Designing a minibinder for a bacterial HPA2-related acetyltransferase

The target, a bacterial histone acetyltransferase HPA2/related acetyltransferase: MNIDVIDYDSQYAEAVADLFHGAVHGVDSQMYTPAQKEAWAPTPPDYDRWKARLDVKKPFLALSNGRLLGFIELEADGHIDCLYTHVKCQRRGVATQLYQRLEREATDAGMTRLYVEASRAARPFFESKGFVTTQLNEIQRNGQILVNFTMEKKLTKR

The starting minibinder, 80 residues long: SAEALANALPELLQFLRQYEPENWRSLSRDDVPAIFQVRNFVSNPKISDEEKKAKIREELAKYPNIAPELKAAMEAVLAQ

Predicted structure:
């Protein structure tokens, strides 16, 4: 499968919102209850609010044959705000290619550290990229308690 | 304390980062662009604190009807 990682283009805004919703709701129910999934990704997606976010955040997009497979967001202080891949493309290297593009951007910008608040489902991925957990977080959202983990990786020049 | 005042912009960034898709139901349409514009600017270490505050003033003027808690958090930073 050929994967292209491109800069954000607003024609994909609704596709990004749908991919996020599908990815959250596709997590194993042993990890998250349906109520937790709905609290994290309300149904239906709010496409106008997603577009407003994405026009500012400008994530990197992973595409194959014009189809969106994933996206990743980097903030200027090294914060990875989102990383999501299509449920049907899990374990196909999409997340790795998105992360590699993000790490290259961070390095080129002179960032010395990356950090993320990873879901329980996302922790193994970031561990495999050299991140270490520094804190467990409990977050109250829409009447649900959600757990995530602060993870970080030091970047070295060269 | 003086150290707490010196960290007002980082505290604003942390406050604004609590707004994820799951709690957008509580926001008006004008709140969302204000939040993400300010997050984008404030998170940038290459931008001076004075430029960050100027952007915050600009967003408050552009969106006079943003949620009171967002307005209060942004105004607290400007008062530092």

The target site combines an acidic patch (Glu75, Asp77, Asp81), an aromatic group (Phe20, Trp40, Trp50) and a helix where Ala52 and Val56 lie among the basic Arg49, Arg53 and Lys57. The binder meets it mainly with its first two helices and the loop between them. All structures and outcomes here are computed, with no experiment to confirm them. Each design modifies the running best, initially the starting sequence.

What does R39K do in the binder's second helix? It is predicted to weaken binding. Like arginine, lysine forms salt bridges with target Glu75 and Asp81 while sitting near the positive Arg53 and Lys57. The partners are the same, so the contacts do not explain the loss.

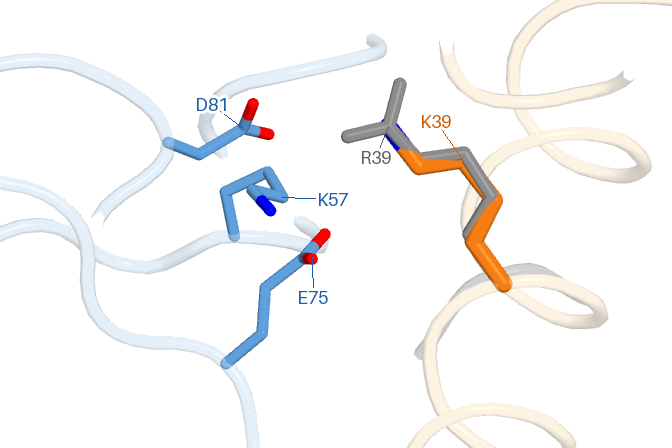
R39K beside target Lys57, Glu75 and Asp81, with the old side chain gray, the new one orange and target residues blue. Only one of the repeated predictions is pictured each time, with dashes for its possible hydrogen bonds; the text goes by what most predictions agree on, which may be fewer bonds.

What if a loop substitution accompanies it, in P21W/R39K? This design underperforms badly in silico and cannot be placed reliably on the target. Binder Pro21 originally nestles against target Phe20 and Trp50, where tryptophan may be too bulky, though both substitutions could contribute.

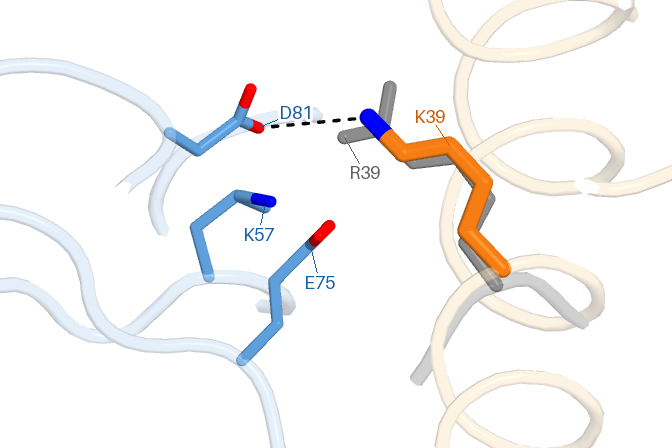
The R39K substitution of this pair, with target Lys57, Glu75 and Asp81.

How does E22I/N44H fare? The pair is predicted to destabilize the complex greatly, leaving its geometry uncertain. In the running best, binder Glu22 rests against target Trp40 and binder Asn44 against target Ala76. Both are loop residues, and either replacement could disturb the local backbone.

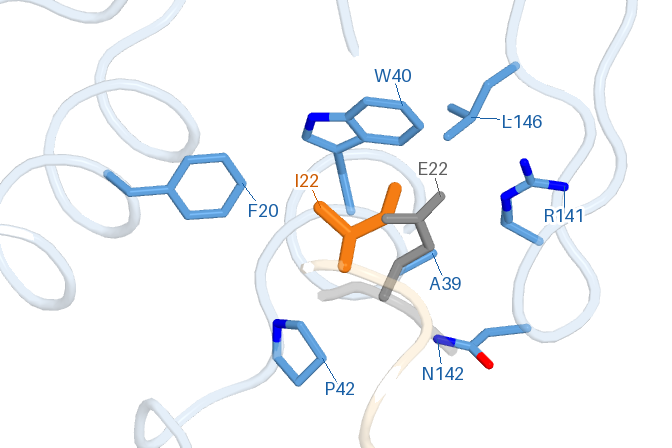
E22I overlaid on the earlier pose, near target Phe20, Ala39, Trp40 and Pro42.

What about N44V alone? Predicted binding weakens sharply, and no dependable arrangement emerges. Valine might seem a natural neighbor for target Ala76, but asparagine adopts turn conformations that a beta-branched residue resists. Binder position 44 may therefore matter for the loop's shape.

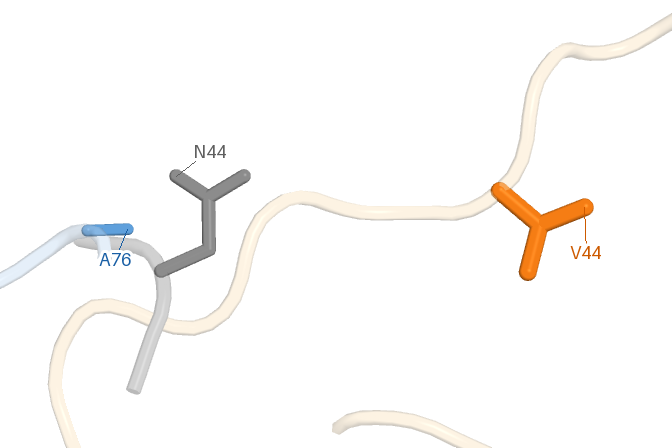
N44V placed on the earlier pose, next to target Ala76.

What follows from R17H/Q37W, one substitution in each contacting helix? The design underperforms by a wide margin in silico, with no trustworthy binding mode. Binder Arg17 normally makes salt bridges to target Glu75 and Asp77, lies against His79 and hydrogen-bonds to Tyr115. The shorter, mostly neutral histidine is unlikely to do all that, although tryptophan at binder position 37 could also crowd target Val56.

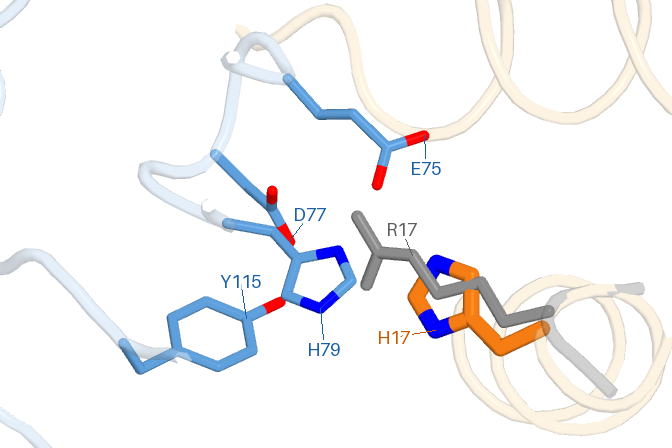
R17H superimposed on the earlier pose, with target Glu75, Asp77, His79 and Tyr115.

How does the single substitution R17I compare with the running best? It is predicted to weaken binding severely, and the binder's placement is unresolved. This isolates position 17. Isoleucine offers neither charge nor side-chain hydrogen bonds, which suggests that arginine's polar network anchors the binder to the acidic patch.

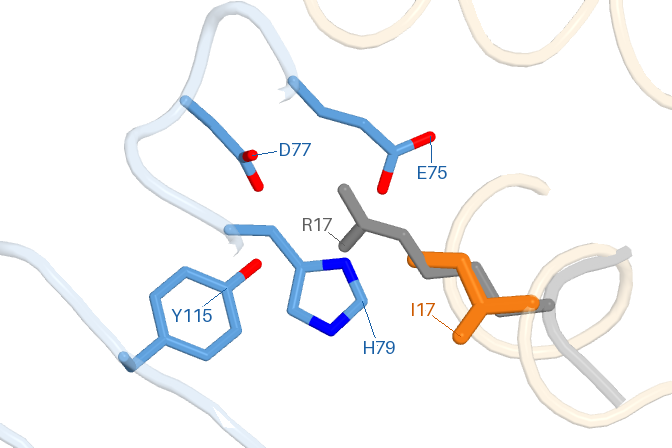
R17I set on the earlier pose, facing target Glu75, Asp77, His79 and Tyr115.

What does L27W/P33Y/F36Q do opposite the target helix? It is predicted to destabilize the complex greatly and yields no reliable structure. Beforehand, binder Leu27 makes a backbone hydrogen bond to target Arg49, binder Pro33 grazes target Ala52, and binder Phe36 covers target Arg53, Val56 and Lys57. The new aromatics may not fit, but the effects cannot be separated.

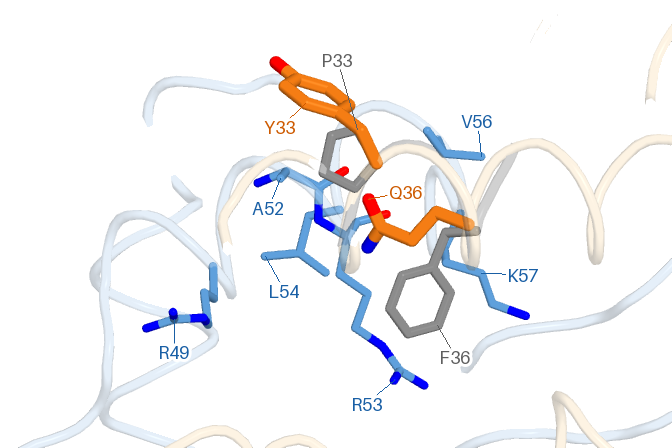
F36Q and P33Y on the earlier pose, opposite target Arg49, Ala52, Arg53, Val56 and Lys57.

Binder Glu20 lies near the similarly charged target Asp81, so what does E20I do? It underperforms heavily in silico, without a credible docked arrangement. Any relief from repulsion is apparently outweighed, perhaps because this loop position needs a polar side chain in such charged surroundings.

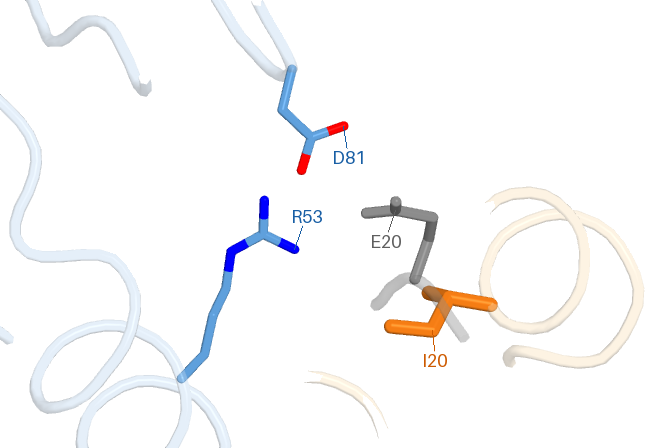
E20I with target Arg53 and Asp81.

What is the effect of R29H in the second helix? Predicted binding is essentially unchanged, and the starting design remains the running best. Binder Arg29 gives up its salt bridge to target Asp48, and histidine only brushes target Arg49. Binder Glu20 also ceases to sit near target Asp81. The bridge may be dispensable, or the two changes may offset each other.

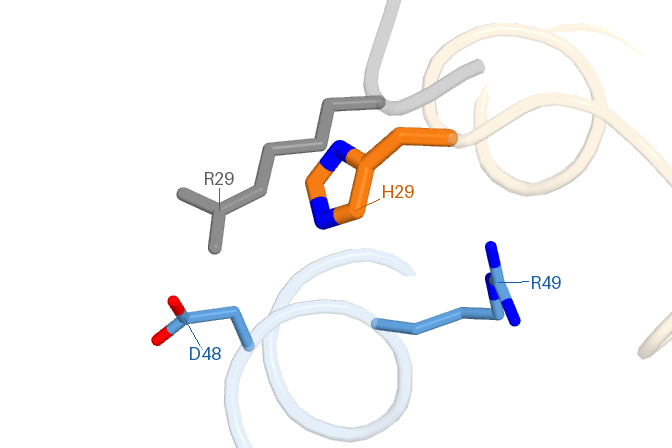
R29H beside target Asp48 and Arg49.

What happens when E22G removes a loop side chain? The substitution is predicted to strengthen binding, and this design becomes the running best. Where glutamate leaned on target Trp40, binder Gly22 forms a hydrogen bond with it, backbone to backbone. Glycine's flexibility plausibly allows that approach. Binder Glu20 again leaves the vicinity of target Asp81, though that change brought no net gain with R29H.

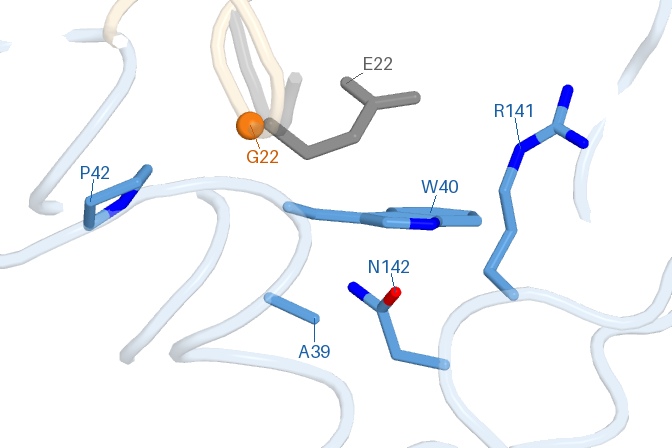
E22G among target Ala39, Trp40, Pro42, Arg141 and Asn142.

How does W24F/S28T/F36A perform on top of that? It outperforms the running best in silico, and all three substitutions are carried forward. Binder Phe24 keeps tryptophan's packing with target Arg49, Trp50 and Arg53 and adds Asp46, but loses a backbone hydrogen bond to Arg49. Binder Ala36 still meets target Val56 and Lys57, though no longer Arg53, and binder Thr28, like serine, skims target Arg49.

Elsewhere, binder Asn40 gains hydrogen bonds to target Lys57 and the Val56 backbone, binder Pro21 reaches target Cys82, and binder Gly22 loses its hydrogen bond. Smaller side chains may let the surfaces settle together, but no single substitution can be credited.

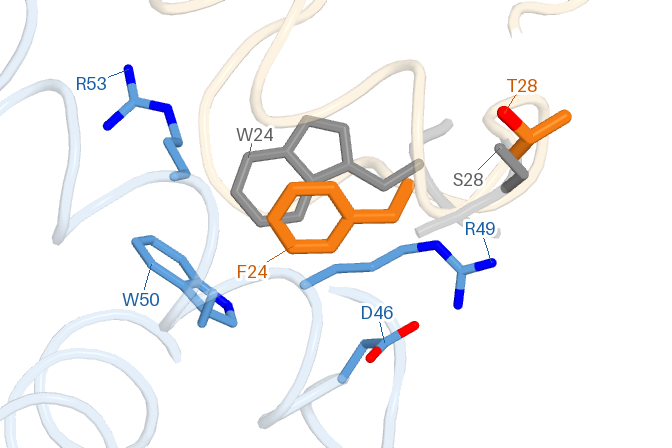
W24F and S28T with target Asp46, Arg49, Trp50 and Arg53.

What comes of F24H/R39I/N44R? The complex is predicted to be strongly destabilized, and the new contacts cannot be trusted. Isoleucine cannot keep binder Arg39's salt bridges to target Glu75 and Asp81, histidine makes the ring facing target Trp50 more polar, and arginine adds bulk by target Ala76. Any of these could contribute.

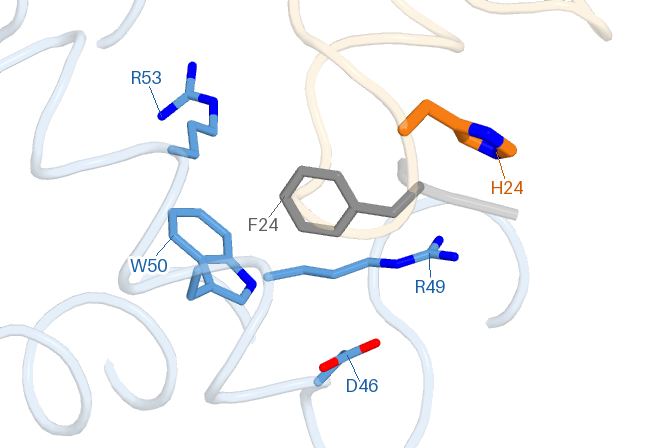
F24H against target Asp46, Arg49, Trp50 and Arg53.

And L27S, in the connecting loop? It is predicted to weaken binding greatly. Binder Leu27 has only marginal contact with target Arg49 in the running best, whereas Ser27 makes a backbone hydrogen bond to it, so the contacts do not account for the result. Leucine may help support the binder's own loop.

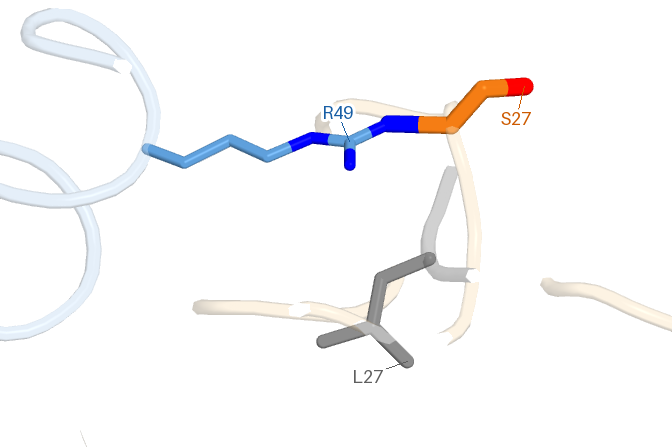
L27S near target Arg49, with the old binder overlaid on the new pose.

Where does R17A/R25F/S43K land? It underperforms drastically in silico, with no well-defined complex. Alanine removes the binder's Arg17 network, and phenylalanine cannot keep binder Arg25's salt bridge to target Glu38. Lysine replaces the small binder Ser43, which sits against target Asp77 with their backbones hydrogen-bonded. The loss agrees with R17I, though all three may play a part.

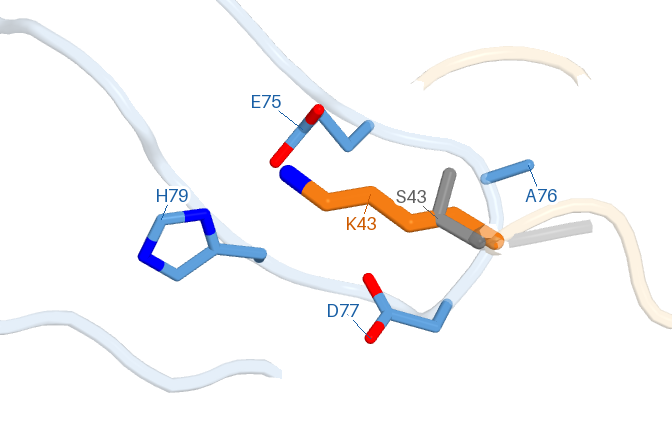
S43K laid over the earlier pose, by target Glu75, Ala76, Asp77 and His79.

What does P33I/R39K do to the second helix? The pair is predicted to stabilize the complex and joins the running best. Binder Ile33 packs against target Ala52, which proline hardly reached, and binder Arg29 now contacts that alanine too. Binder Lys39 retains the salt bridges to target Glu75 and Asp81. Better nonpolar packing is a plausible cause, since R39K alone was unfavorable, but that was on a different background and P33I is never tested alone.

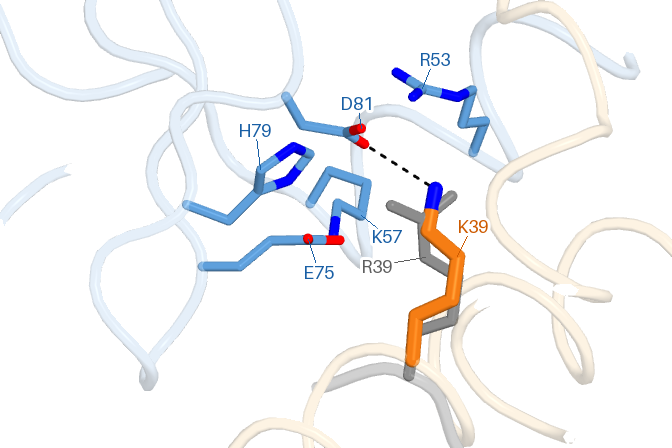
R39K surrounded by target Arg53, Lys57, Glu75, His79 and Asp81.

How does P21S/T28S/K39Q turn out? It is predicted to weaken binding. Binder Ser21 trades proline's packing with target Phe20, Trp50 and Cys82 for hydrogen bonds to Arg141. Binder Gln39 hydrogen-bonds to target Lys57 but lacks the salt bridges, while binder position 28 stays peripheral. Binder Glu20 also switches from target Arg141 to Arg53. The new polar contacts apparently fail to repay the lost packing and charge pairing.

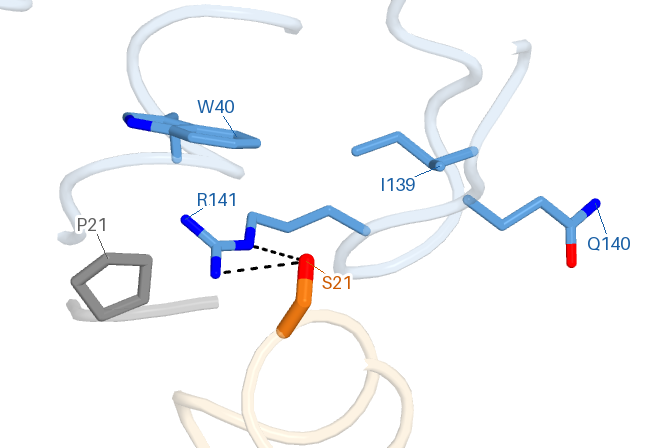
P21S with target Trp40, Ile139, Gln140 and Arg141, the old binder superimposed on the new pose.

What about P21F/G22E/Q37K? This design underperforms in silico. Binder Phe21 lies against target Trp40, Ile139 and Arg141, away from proline's partners, and binder Glu22 meets target Gln140. Binder Lys37 preserves glutamine's contact with target Val56, but binder Asn23 loses a hydrogen bond to the target's Ala39 backbone. The loop seems to have shifted to a less favorable position.

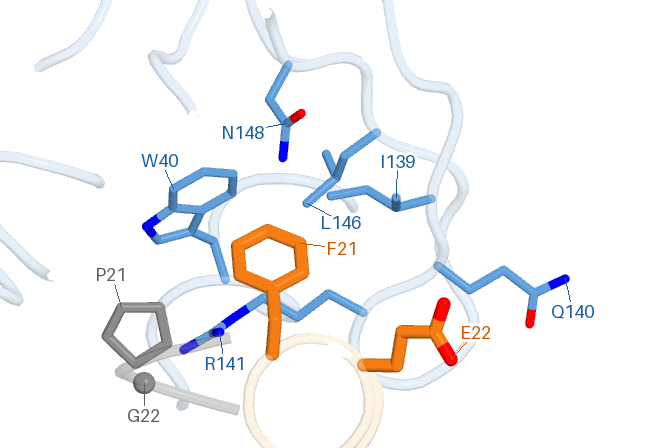
P21F and G22E near target Trp40, Ile139, Gln140 and Arg141, with the old binder placed on the new pose.

What does N40Y change? Predicted binding weakens. Binder Asn40's hydrogen bonds to target Lys57 and the Val56 backbone disappear, and tyrosine manages only a glancing contact with target Ala76. The short amide appears to match those polar partners in a way the long ring cannot.

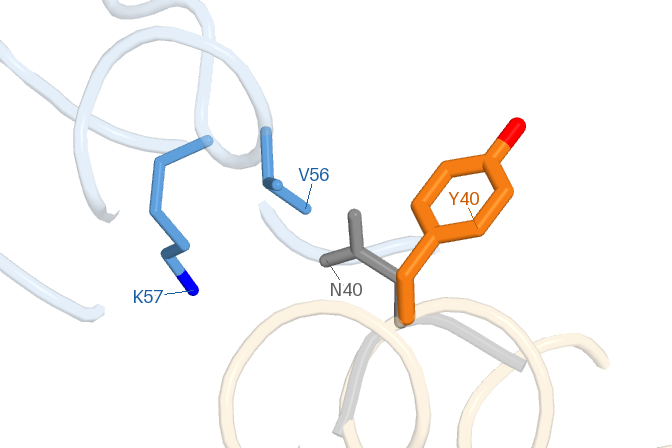
N40Y beside target Val56 and Lys57.

How does G22W/T28W/A36E fare? It is predicted to destabilize the complex substantially. Binder Trp22 gains packing with target Ala39, Trp40, Arg141 and Leu146, but binder Pro21 loses target Phe20 and Cys82, and binder Trp28 scarcely reaches target Arg49. Binder Glu36 forms salt bridges with target Arg53 and Lys57 while approaching the negative Glu75 and Asp81. Loop displacement, repulsion or both may outweigh the added contacts.

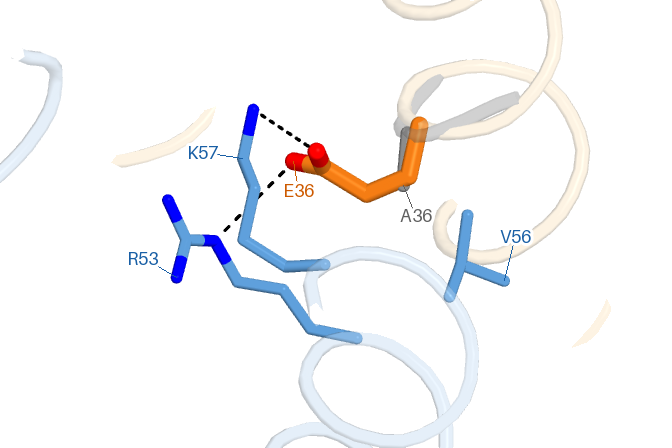
A36E facing target Arg53, Val56 and Lys57.

The best design overall carries E22G/W24F/S28T/P33I/F36A/R39K and far outperforms the start in silico, with a confidently modelled interface: SAEALANALPELLQFLRQYEPGNFRSLTRDDVIAIAQVKNFVSNPKISDEEKKAKIREELAKYPNIAPELKAAMEAVLAQ

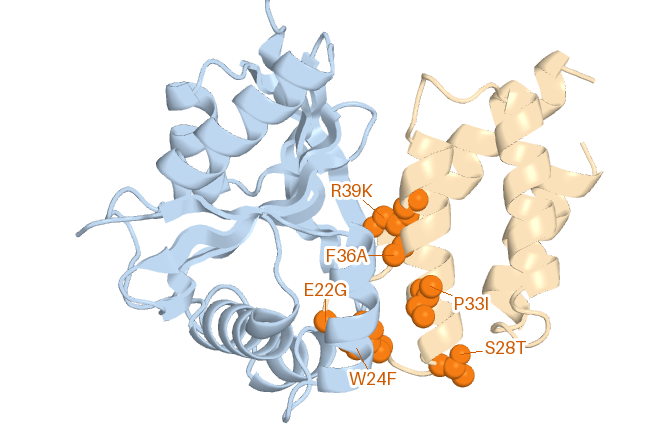
The final complex, with the target pale blue, the binder pale orange and side chains that differ from the start as orange spheres.

The predictions favor a binder that meets the target's acidic patch with positive charge: arginine at position 17 for target Glu75 and Asp77, and a basic residue at 39 for target Glu75 and Asp81. Along the target helix, they favor phenylalanine at binder position 24, isoleucine at 33 and alanine at 36, each supported only as part of a combination. Asparagine at binder position 40 supplies hydrogen bonds to target Val56 and Lys57.

In the binder's loops, the preferred pattern is Pro21 seated against target Phe20, Trp50 and Cys82, followed by a flexible glycine. Binder Glu20, which ends up paired with target Arg141, is worth keeping, as are binder Leu27 and Asn44, since the lone substitution tried at each carries a large predicted cost. The predictions argue against removing the charges at binder positions 17 and 39 and against combinations that put bulky aromatics at 21 or 22, even when these create new contacts.